The starting design was a nanobody modelled against a largely helical face of a pyrin domain-containing protein from Testudinoidea. All structures and binding outcomes described here were computed, and none came from an experiment.

Target sequence: MPKTVRDHLLSTLANLGEAQLKNFKSKLNEIPLAEGYDNIPKGVLEKADPIELTDKMIQSYQETYAVVVAEEDSRRAAI

Starting nanobody: DVQLVESGGGLVQPGGSLRLSCAASESISGFSAMAWYRQGPGEQRELVAVIGNNGNAHYADSVKGRFTISRDNAKNMVYLLMSNLRPEDTAVYYCNRVGEGPWGQGTQVTVSS

This is the structural model for those sequences.
């Protein structure tokens, strides 16, 4: 069964350890965004747990682009 | 692939407690985030709690401080301990791997005076 965008993001974020999640958040706003999208404010990111972060990413990037951003951030954060 | 059976629901008074159980037909260790969802009358299914393969738990704001998700990988079980129940918690509760599989039958929780 195909996952929804929310399910994909949530599964990824919920499985991160605390340090990995912190790094993911730190790298998120370094990703160059396509026109029409704005970064999530750092203050919002710092306080978001995986559920909140999932919802914020979908709100900010919309479903299709949120997957692209999440995959890129995951690659950068693993460095 | 994975069969999930929810149980433990019932009728309780406001302020009461229930523990829901989710029995999995195969191993849940190490591979998936597990979650509880609920669907109230006339509402869309909503996420209640998620627990990662590392044991970290996260909750929807509406249940923080009242509900606790846990997993017992040795028994292939996921649990939801619900405390201080309110009428708005009335719903069918479903367990699932995040983004996976068919939904089970769920277990009904009714909170009423």
């Amino acid at each position: 069964m195909p996952k929804t965008v929310r399910d994909h993001l949530l599964s990824t974020l919920a499985n991160l350890g605390e340090a990995q999640l912190k790094n993911f958040k730190s790298k998120l706003n370094e990703i160059p965004l396509a026109e029409g999208y704005d970064n999530i404010p750092k203050g919002v990111l710092e306080k978001a747990d995986p559920i909140e972060l999932t919802d914020k990413m979908i709100q900010s990037y919309q479903e299709t682009y949120a997957v692209v951003v999440a995959e890129e951030d995951s690659r950068r954060a693993a460095i | 692939d994975v069969q999930l059976v929810e149980s433990g629901g019932g009728l309780v008074q406001p302020g009461g407690s229930l523990r829901l159980s989710c029995a999995a037909s195969e191993s849940i260790s190490g591979f998936s985030a597990m979650a509880w969802y609920r669907q109230g009358p006339g509402e869309q299914r909503e996420l209640v709690a998620v627990i990662g393969n590392n044991g970290n738990a996260h909750y929807a704001d509406s249940v923080k401080g009242r509900f606790t998700i846990s997993r017992d990988n040795a028994k292939n079980m996921v649990y939801l301990l619900m405390s201080n129940l309110r009428p708005e918690d009335t719903a069918v509760y479903y367990c699932n791997r995040v983004g996976e599989g068919p939904w089970g039958q769920g277990t009904q929780v009714t909170v009423s005076s």

Residues are numbered sequentially along each chain, without an antibody numbering scheme. The binder's framework residue L47 lay against target R6, L10 and I51. In CDR2, V50 met target L10, A14 and I51, H58 rested on target P50 and I51, and N53 and N54 made backbone-mediated hydrogen bonds to target N15 and L16, respectively. In CDR3, V98 covered target D7, L10 and S11. Framework K64 formed salt bridges with target D49 and E52, while binder D61 sat near the like-charged E52.

## Round 1: A33G and G101L

A33G and G101L altered a CDR1 alanine that grazed target S11, A14 and N15 and a CDR3 glycine that grazed target M1. Together they were predicted to impair binding severely. No reliable pose emerged, so the contacts offered no explanation, and the starting design remained the parent.

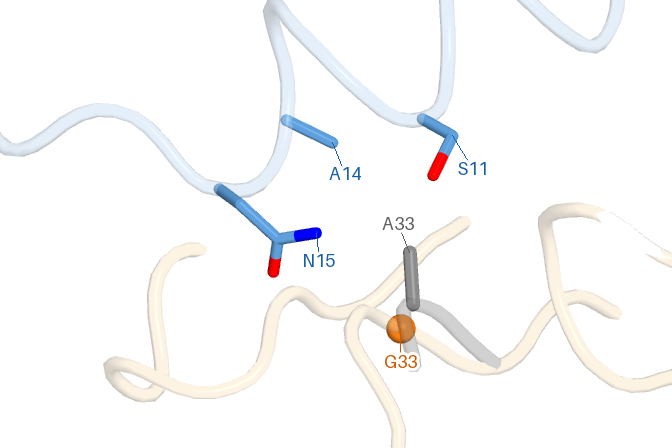
A33G is overlaid on the parent's pose near target S11, A14 and N15, with the old side chain gray, the new orange and target residues blue. Here and below, any dashes link polar atoms that lie close in one sampled model; only those that persist from model to model count as bonds in the text.

## Round 2: G99L

G99L put leucine in place of a CDR3 glycine that lightly touched target K3 and D7. The variant was predicted to lose much of its affinity and was discarded. It could not be placed confidently on the target, perhaps because the loop needed the small size or backbone freedom of glycine.

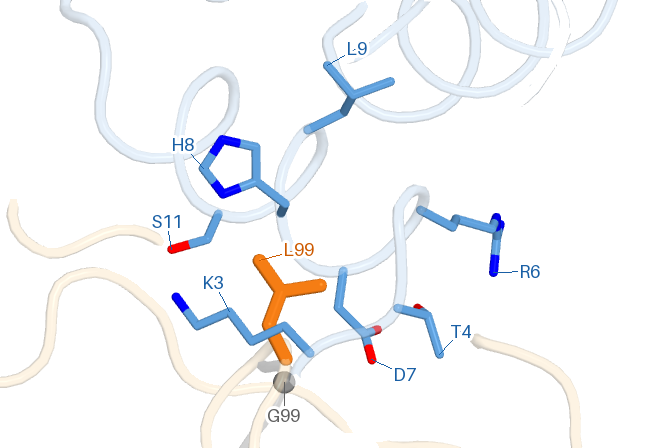
G99L is overlaid on the parent's pose near target K3, D7 and S11.

## Round 3: S32G, Y59R and V98I

S32G, Y59R and V98I were introduced together. Binder S32 had brushed target N15, Y59 had brushed target D49 and I51, and V98 had packed against target D7, L10 and S11. When assessed, the variant outperformed the parent in predicted binding and replaced it.

All three positions kept their partners, while binder A33 gained a backbone hydrogen bond to target N15 and binder N54 lost its bond to target L16. The extra carbon of isoleucine may have fitted the helix surface more fully, although no mutation was isolated.

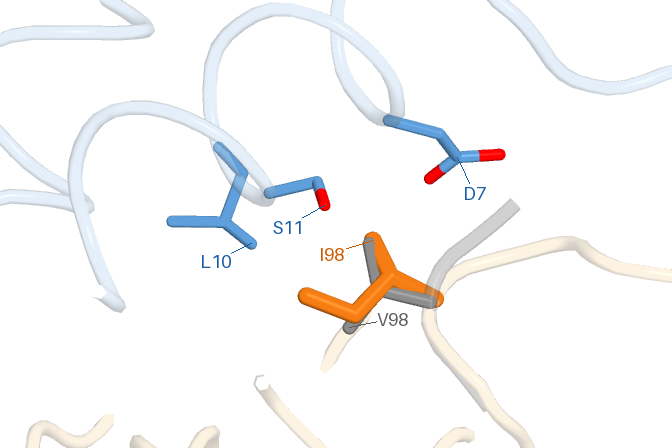
V98I is shown with target D7, L10 and S11.

## Round 4: A33K, H58Y and R59L

This round combined A33K, H58Y and R59L. Binder A33 had bonded through its backbone to target N15, H58 had lain against target D49, P50 and I51, and R59 had skimmed that same patch. The combination was classified as strongly reducing predicted affinity and was dropped. Without a dependable pose, crowding by the long lysine was only a conjecture.

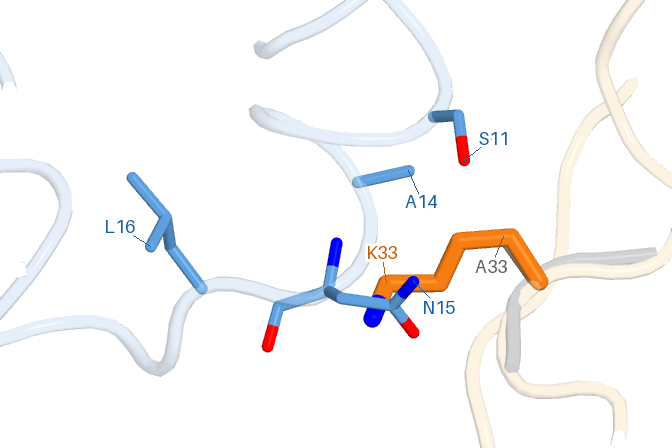
A33K is overlaid on the parent's pose beside target S11, A14, N15 and L16.

## Round 5: N56K

N56K changed a CDR2 residue in marginal contact with target L16, G17 and E18. Against the target, this form was predicted to perform on a par with the parent, which was retained. The lysine packed against target E18 and formed a salt bridge with it. However, binder V50 lost its contact with target A14, and binder N53 its bond to target N15, which may have cancelled the benefit.

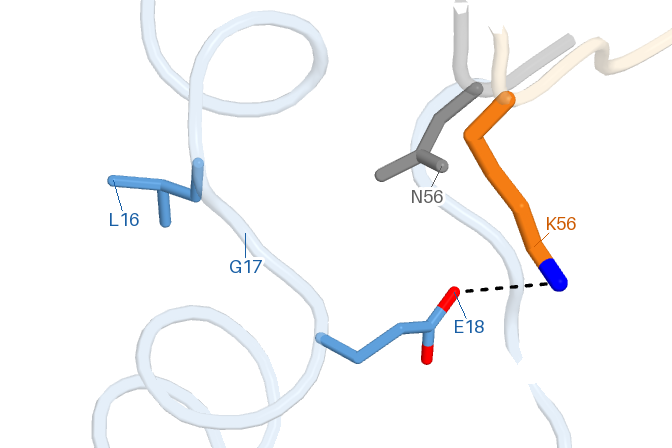
N56K is shown with target L16, G17 and E18.

## Round 6: G32M and I98V

G32M enlarged the glycine bordering target N15, and I98V shortened the side chain covering target D7, L10 and S11. With both in place, the binder fell far below the parent in predicted binding and was set aside. No trustworthy pose was obtained, and either mutation could have been responsible.

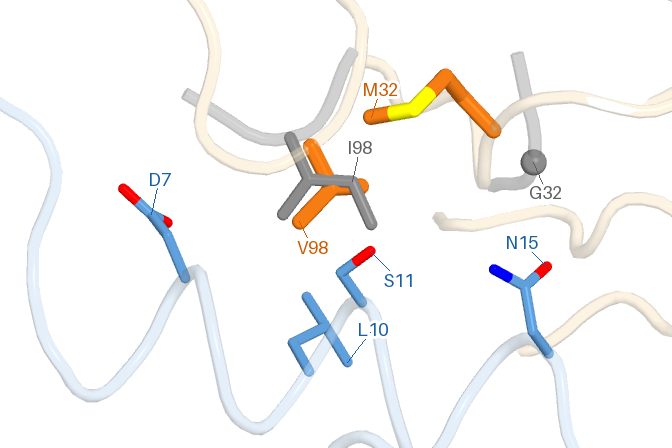
I98V and G32M are shown with target D7, L10, S11 and N15.

## Round 7: G52N and I98A

G52N replaced a CDR2 glycine that just reached target A14 and N15, while I98A trimmed the isoleucine on target D7, L10 and S11. The pair impaired modelled binding and was not kept.

Binder N52 hydrogen-bonded to the backbone of target A14, but A98 retained only target S11, and binder N53 lost its bond to target N15. These losses probably outweighed the new bond.

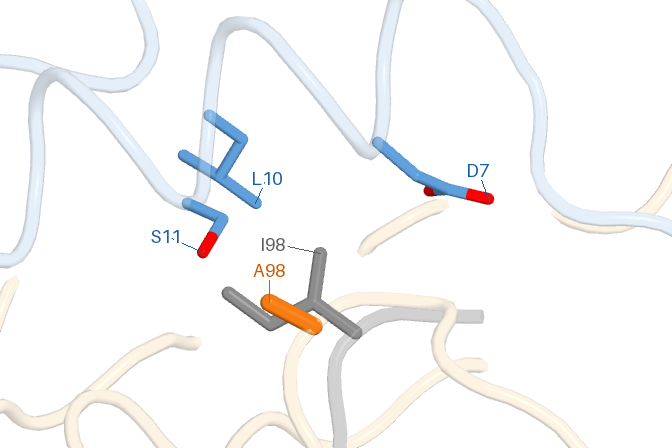
I98A is shown against target D7, L10 and S11.

## Round 8: H58Y

H58Y, now alone, exchanged the ring resting on target D49, P50 and I51. The variant was expected to keep roughly the parent's affinity and was not adopted. Tyrosine covered the same residues, although binder V50 lost contact with target A14. Either ring apparently suited this patch, which pointed to A33K, R59L or the combination as the cause in round 4.

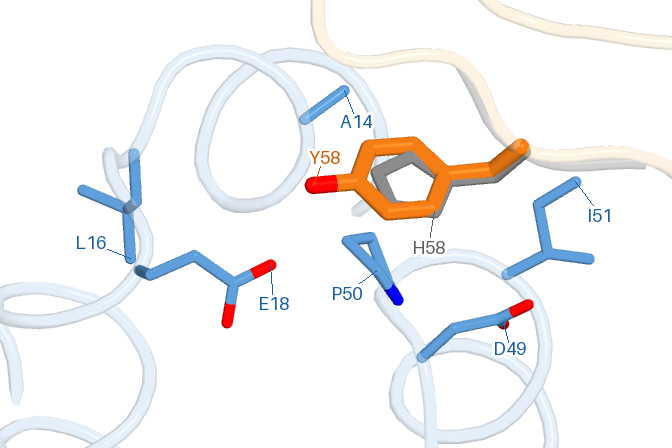
H58Y is shown beside target D49, P50 and I51.

## Round 9: G32T and G99Y

G32T and G99Y replaced two glycines, the first grazing target N15 and the second target M1, K3 and D7. On assessment, predicted binding was far poorer than the parent's, and both glycines stayed.

Binder T32 only brushed target S11 and N15, whereas Y99 packed against target K3, H8 and S11. The added contacts did not explain the decline, which may have reflected strain in either loop.

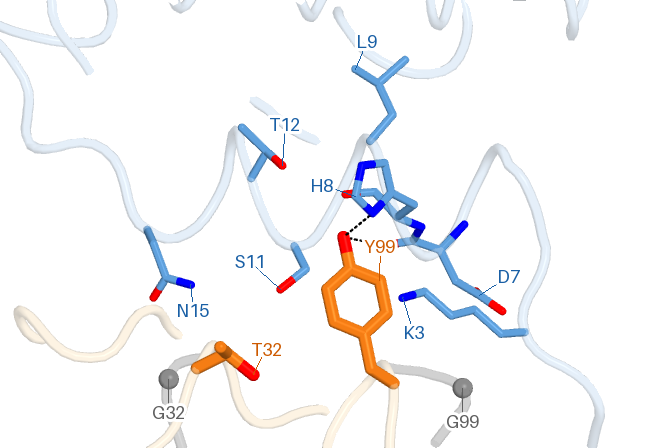
G99Y and G32T are shown with target K3, H8, S11 and N15.

## Round 10: N53K

N53K changed the CDR2 residue that made a backbone hydrogen bond to target N15. The prediction classed it as affinity-enhancing, and the variant became the parent. Lysine preserved that bond and also packed against N15. Its long aliphatic stem probably supplied useful contact surface, since no salt bridge appeared.

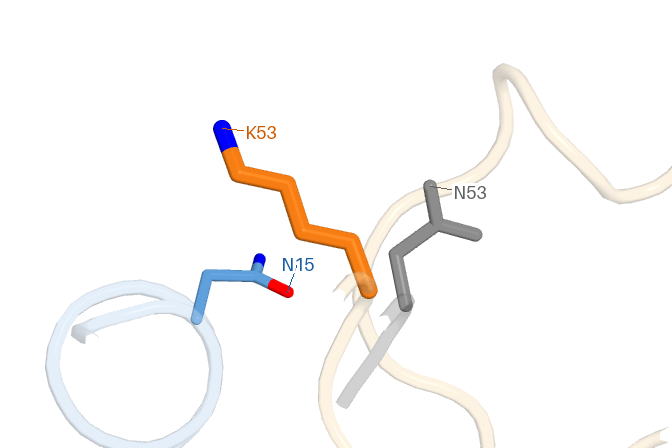
N53K is shown beside target N15.

## Round 11: G32Q and G99K

G32Q and G99K placed long side chains where the glycines had lightly met target N15 and target M1, K3 and D7, respectively. This form was predicted to perform far worse than the parent and was discarded. Binder Q32 still only grazed target N15, while K99 packed against target D7 and formed a salt bridge with it. Even complementary charge seemed unable to compensate for losing one or both glycines.

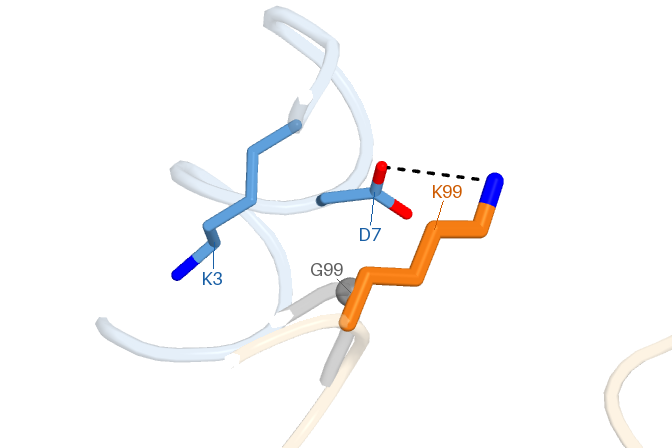
G99K is shown with target K3 and D7.

## Round 12: I98F

I98F substituted an aromatic ring for the isoleucine lying on target D7, L10 and S11. With phenylalanine in place, computed binding dropped far below the parent's, so isoleucine was kept.

The ring met the same residues, but contacts shifted elsewhere. Binder Y37 gained a hydrogen bond to target D7, binder R45 reached target M1, and binder K64 gained a salt bridge with target D49, while binder E100 stopped packing against target K3. The bulky ring may have forced a less favorable seating of the nanobody.

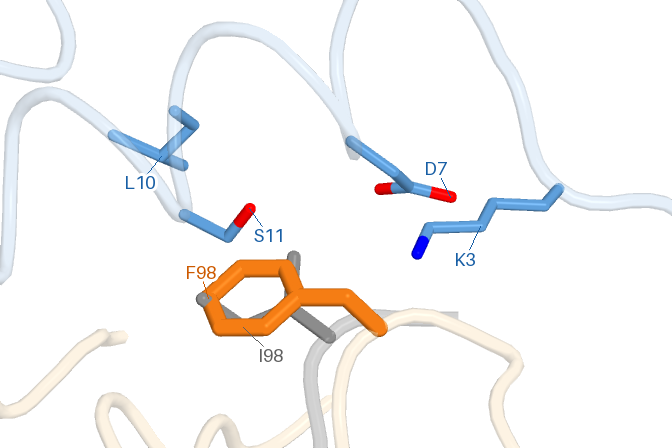
I98F is shown with target K3, D7, L10 and S11.

## Round 13: G32S, R59Y and I98H

G32S and R59Y restored starting residues at positions bordering target N15 and target D49 and I51, respectively, and I98H replaced the isoleucine on target D7, L10 and S11. The set was predicted to impair binding greatly and was rejected. The pose was uncertain, although a polar ring would plausibly suit target L10 poorly.

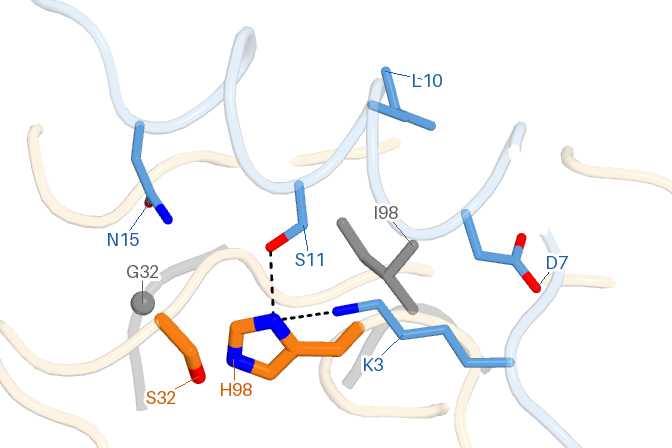
I98H and G32S are shown with target D7, L10, S11 and N15.

## Round 14: G32S, G99M and E100A

G32S and G99M replaced the glycines near target N15 and the target's N-terminal end, while E100A removed a CDR3 glutamate that packed and formed a salt bridge with target K3. The variant was expected to lose affinity heavily, and the parent stood. It yielded no credible pose, and the loss of the charge pair could not be separated from that of the glycines.

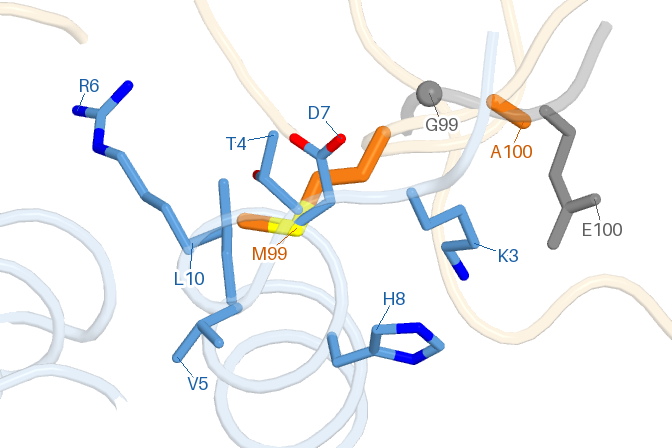
G99M and E100A are overlaid on the parent's pose near target K3, R6 and D7.

## Round 15: A33G and G101E

A33G removed the methyl group from a residue whose backbone bonded to target N15, and G101E changed a glycine with no consistent target contact. The resulting binder outperformed the parent in predicted binding and succeeded it.

Binder G33 kept the backbone bond, and E101 packed against target M1 and hydrogen-bonded to its backbone. Binder Y37 gained a hydrogen bond to target D7, and binder V50 gained packing against target L10. Glutamate may have anchored CDR3 at the target's N-terminus, although neither mutation was tested alone. A33G, also present in round 1, was evidently acceptable in this setting.

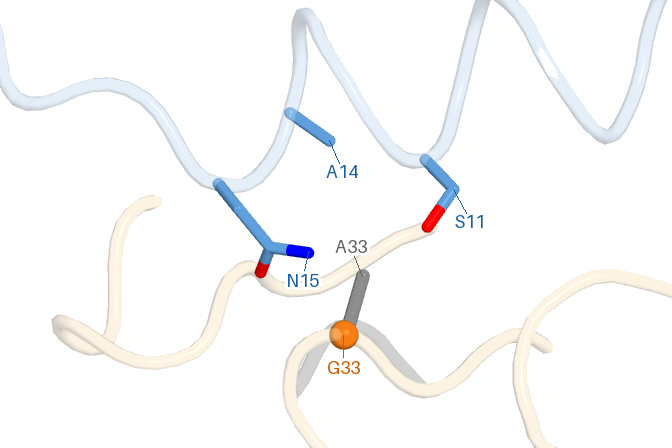
A33G is shown with target S11, A14 and N15.

## Round 16: R59Y and I98V

R59Y and I98V reverted an arginine that grazed target I51 and the isoleucine covering target D7, L10 and S11. The pair was classified as sharply reducing predicted affinity and was not retained. Both positions kept their partners, but binder Y37 lost its bond to target D7 and binder V50 its packing against target L10. Valine may have supported the surrounding interface less well, although R59Y could also have contributed.

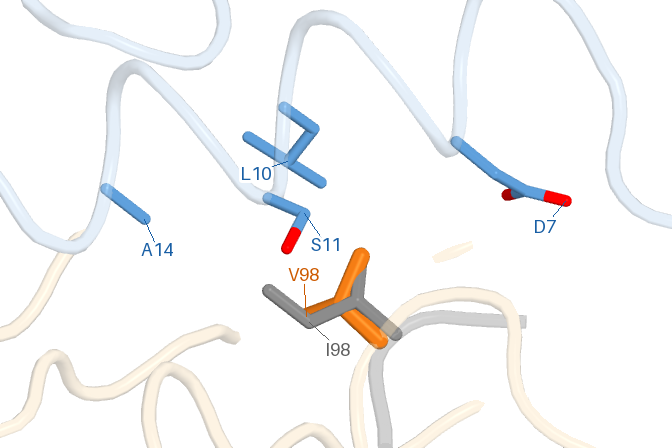
I98V is shown with target D7, L10, S11 and A14.

## The final design and the target's preferences

The best design came from round 15 and carried S32G, A33G, N53K, Y59R, V98I and G101E. It was predicted to bind far better than the starting nanobody, with a confidently modelled interface.

Final nanobody: DVQLVESGGGLVQPGGSLRLSCAASESISGFGGMAWYRQGPGEQRELVAVIGKNGNAHRADSVKGRFTISRDNAKNMVYLLMSNLRPEDTAVYYCNRIGEEPWGQGTQVTVSS

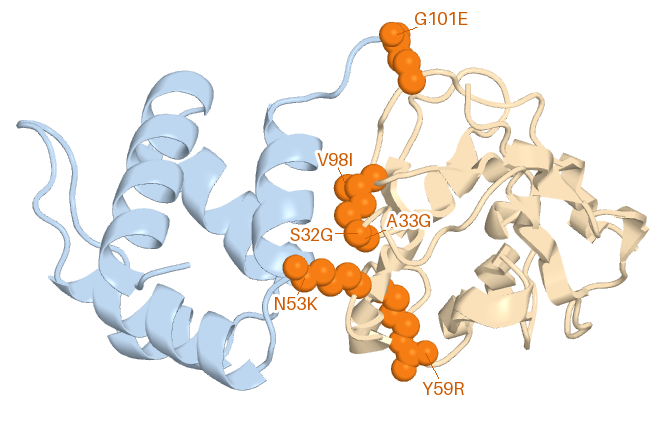
The final complex is shown with the target pale blue, the binder pale orange and side chains that differ from the start as orange spheres.

The predictions favored aliphatic cover of the target's L10, A14 and I51 surface by binder L47, V50 and I98, with histidine or tyrosine at position 58 against target D49, P50 and I51. Isoleucine was preferred at 98: every variant replacing it fared worse, although only phenylalanine was tested alone. Around this core, the favored design held target N15 through backbone bonds from G33 and K53 and the long side chain of the latter, target D7 through Y37, and target M1 through E101. Binder D61 remained near target E52, a possible repulsion that was never probed.

The predictions also favored keeping glycine at binder position 99 and, on the weaker evidence of combined mutations, G32, R59 and a small residue at 33. They disfavored rings at 98 and bulky side chains at 99, and they did not reward a new salt bridge or hydrogen bond when established contacts or these glycines were lost along with it.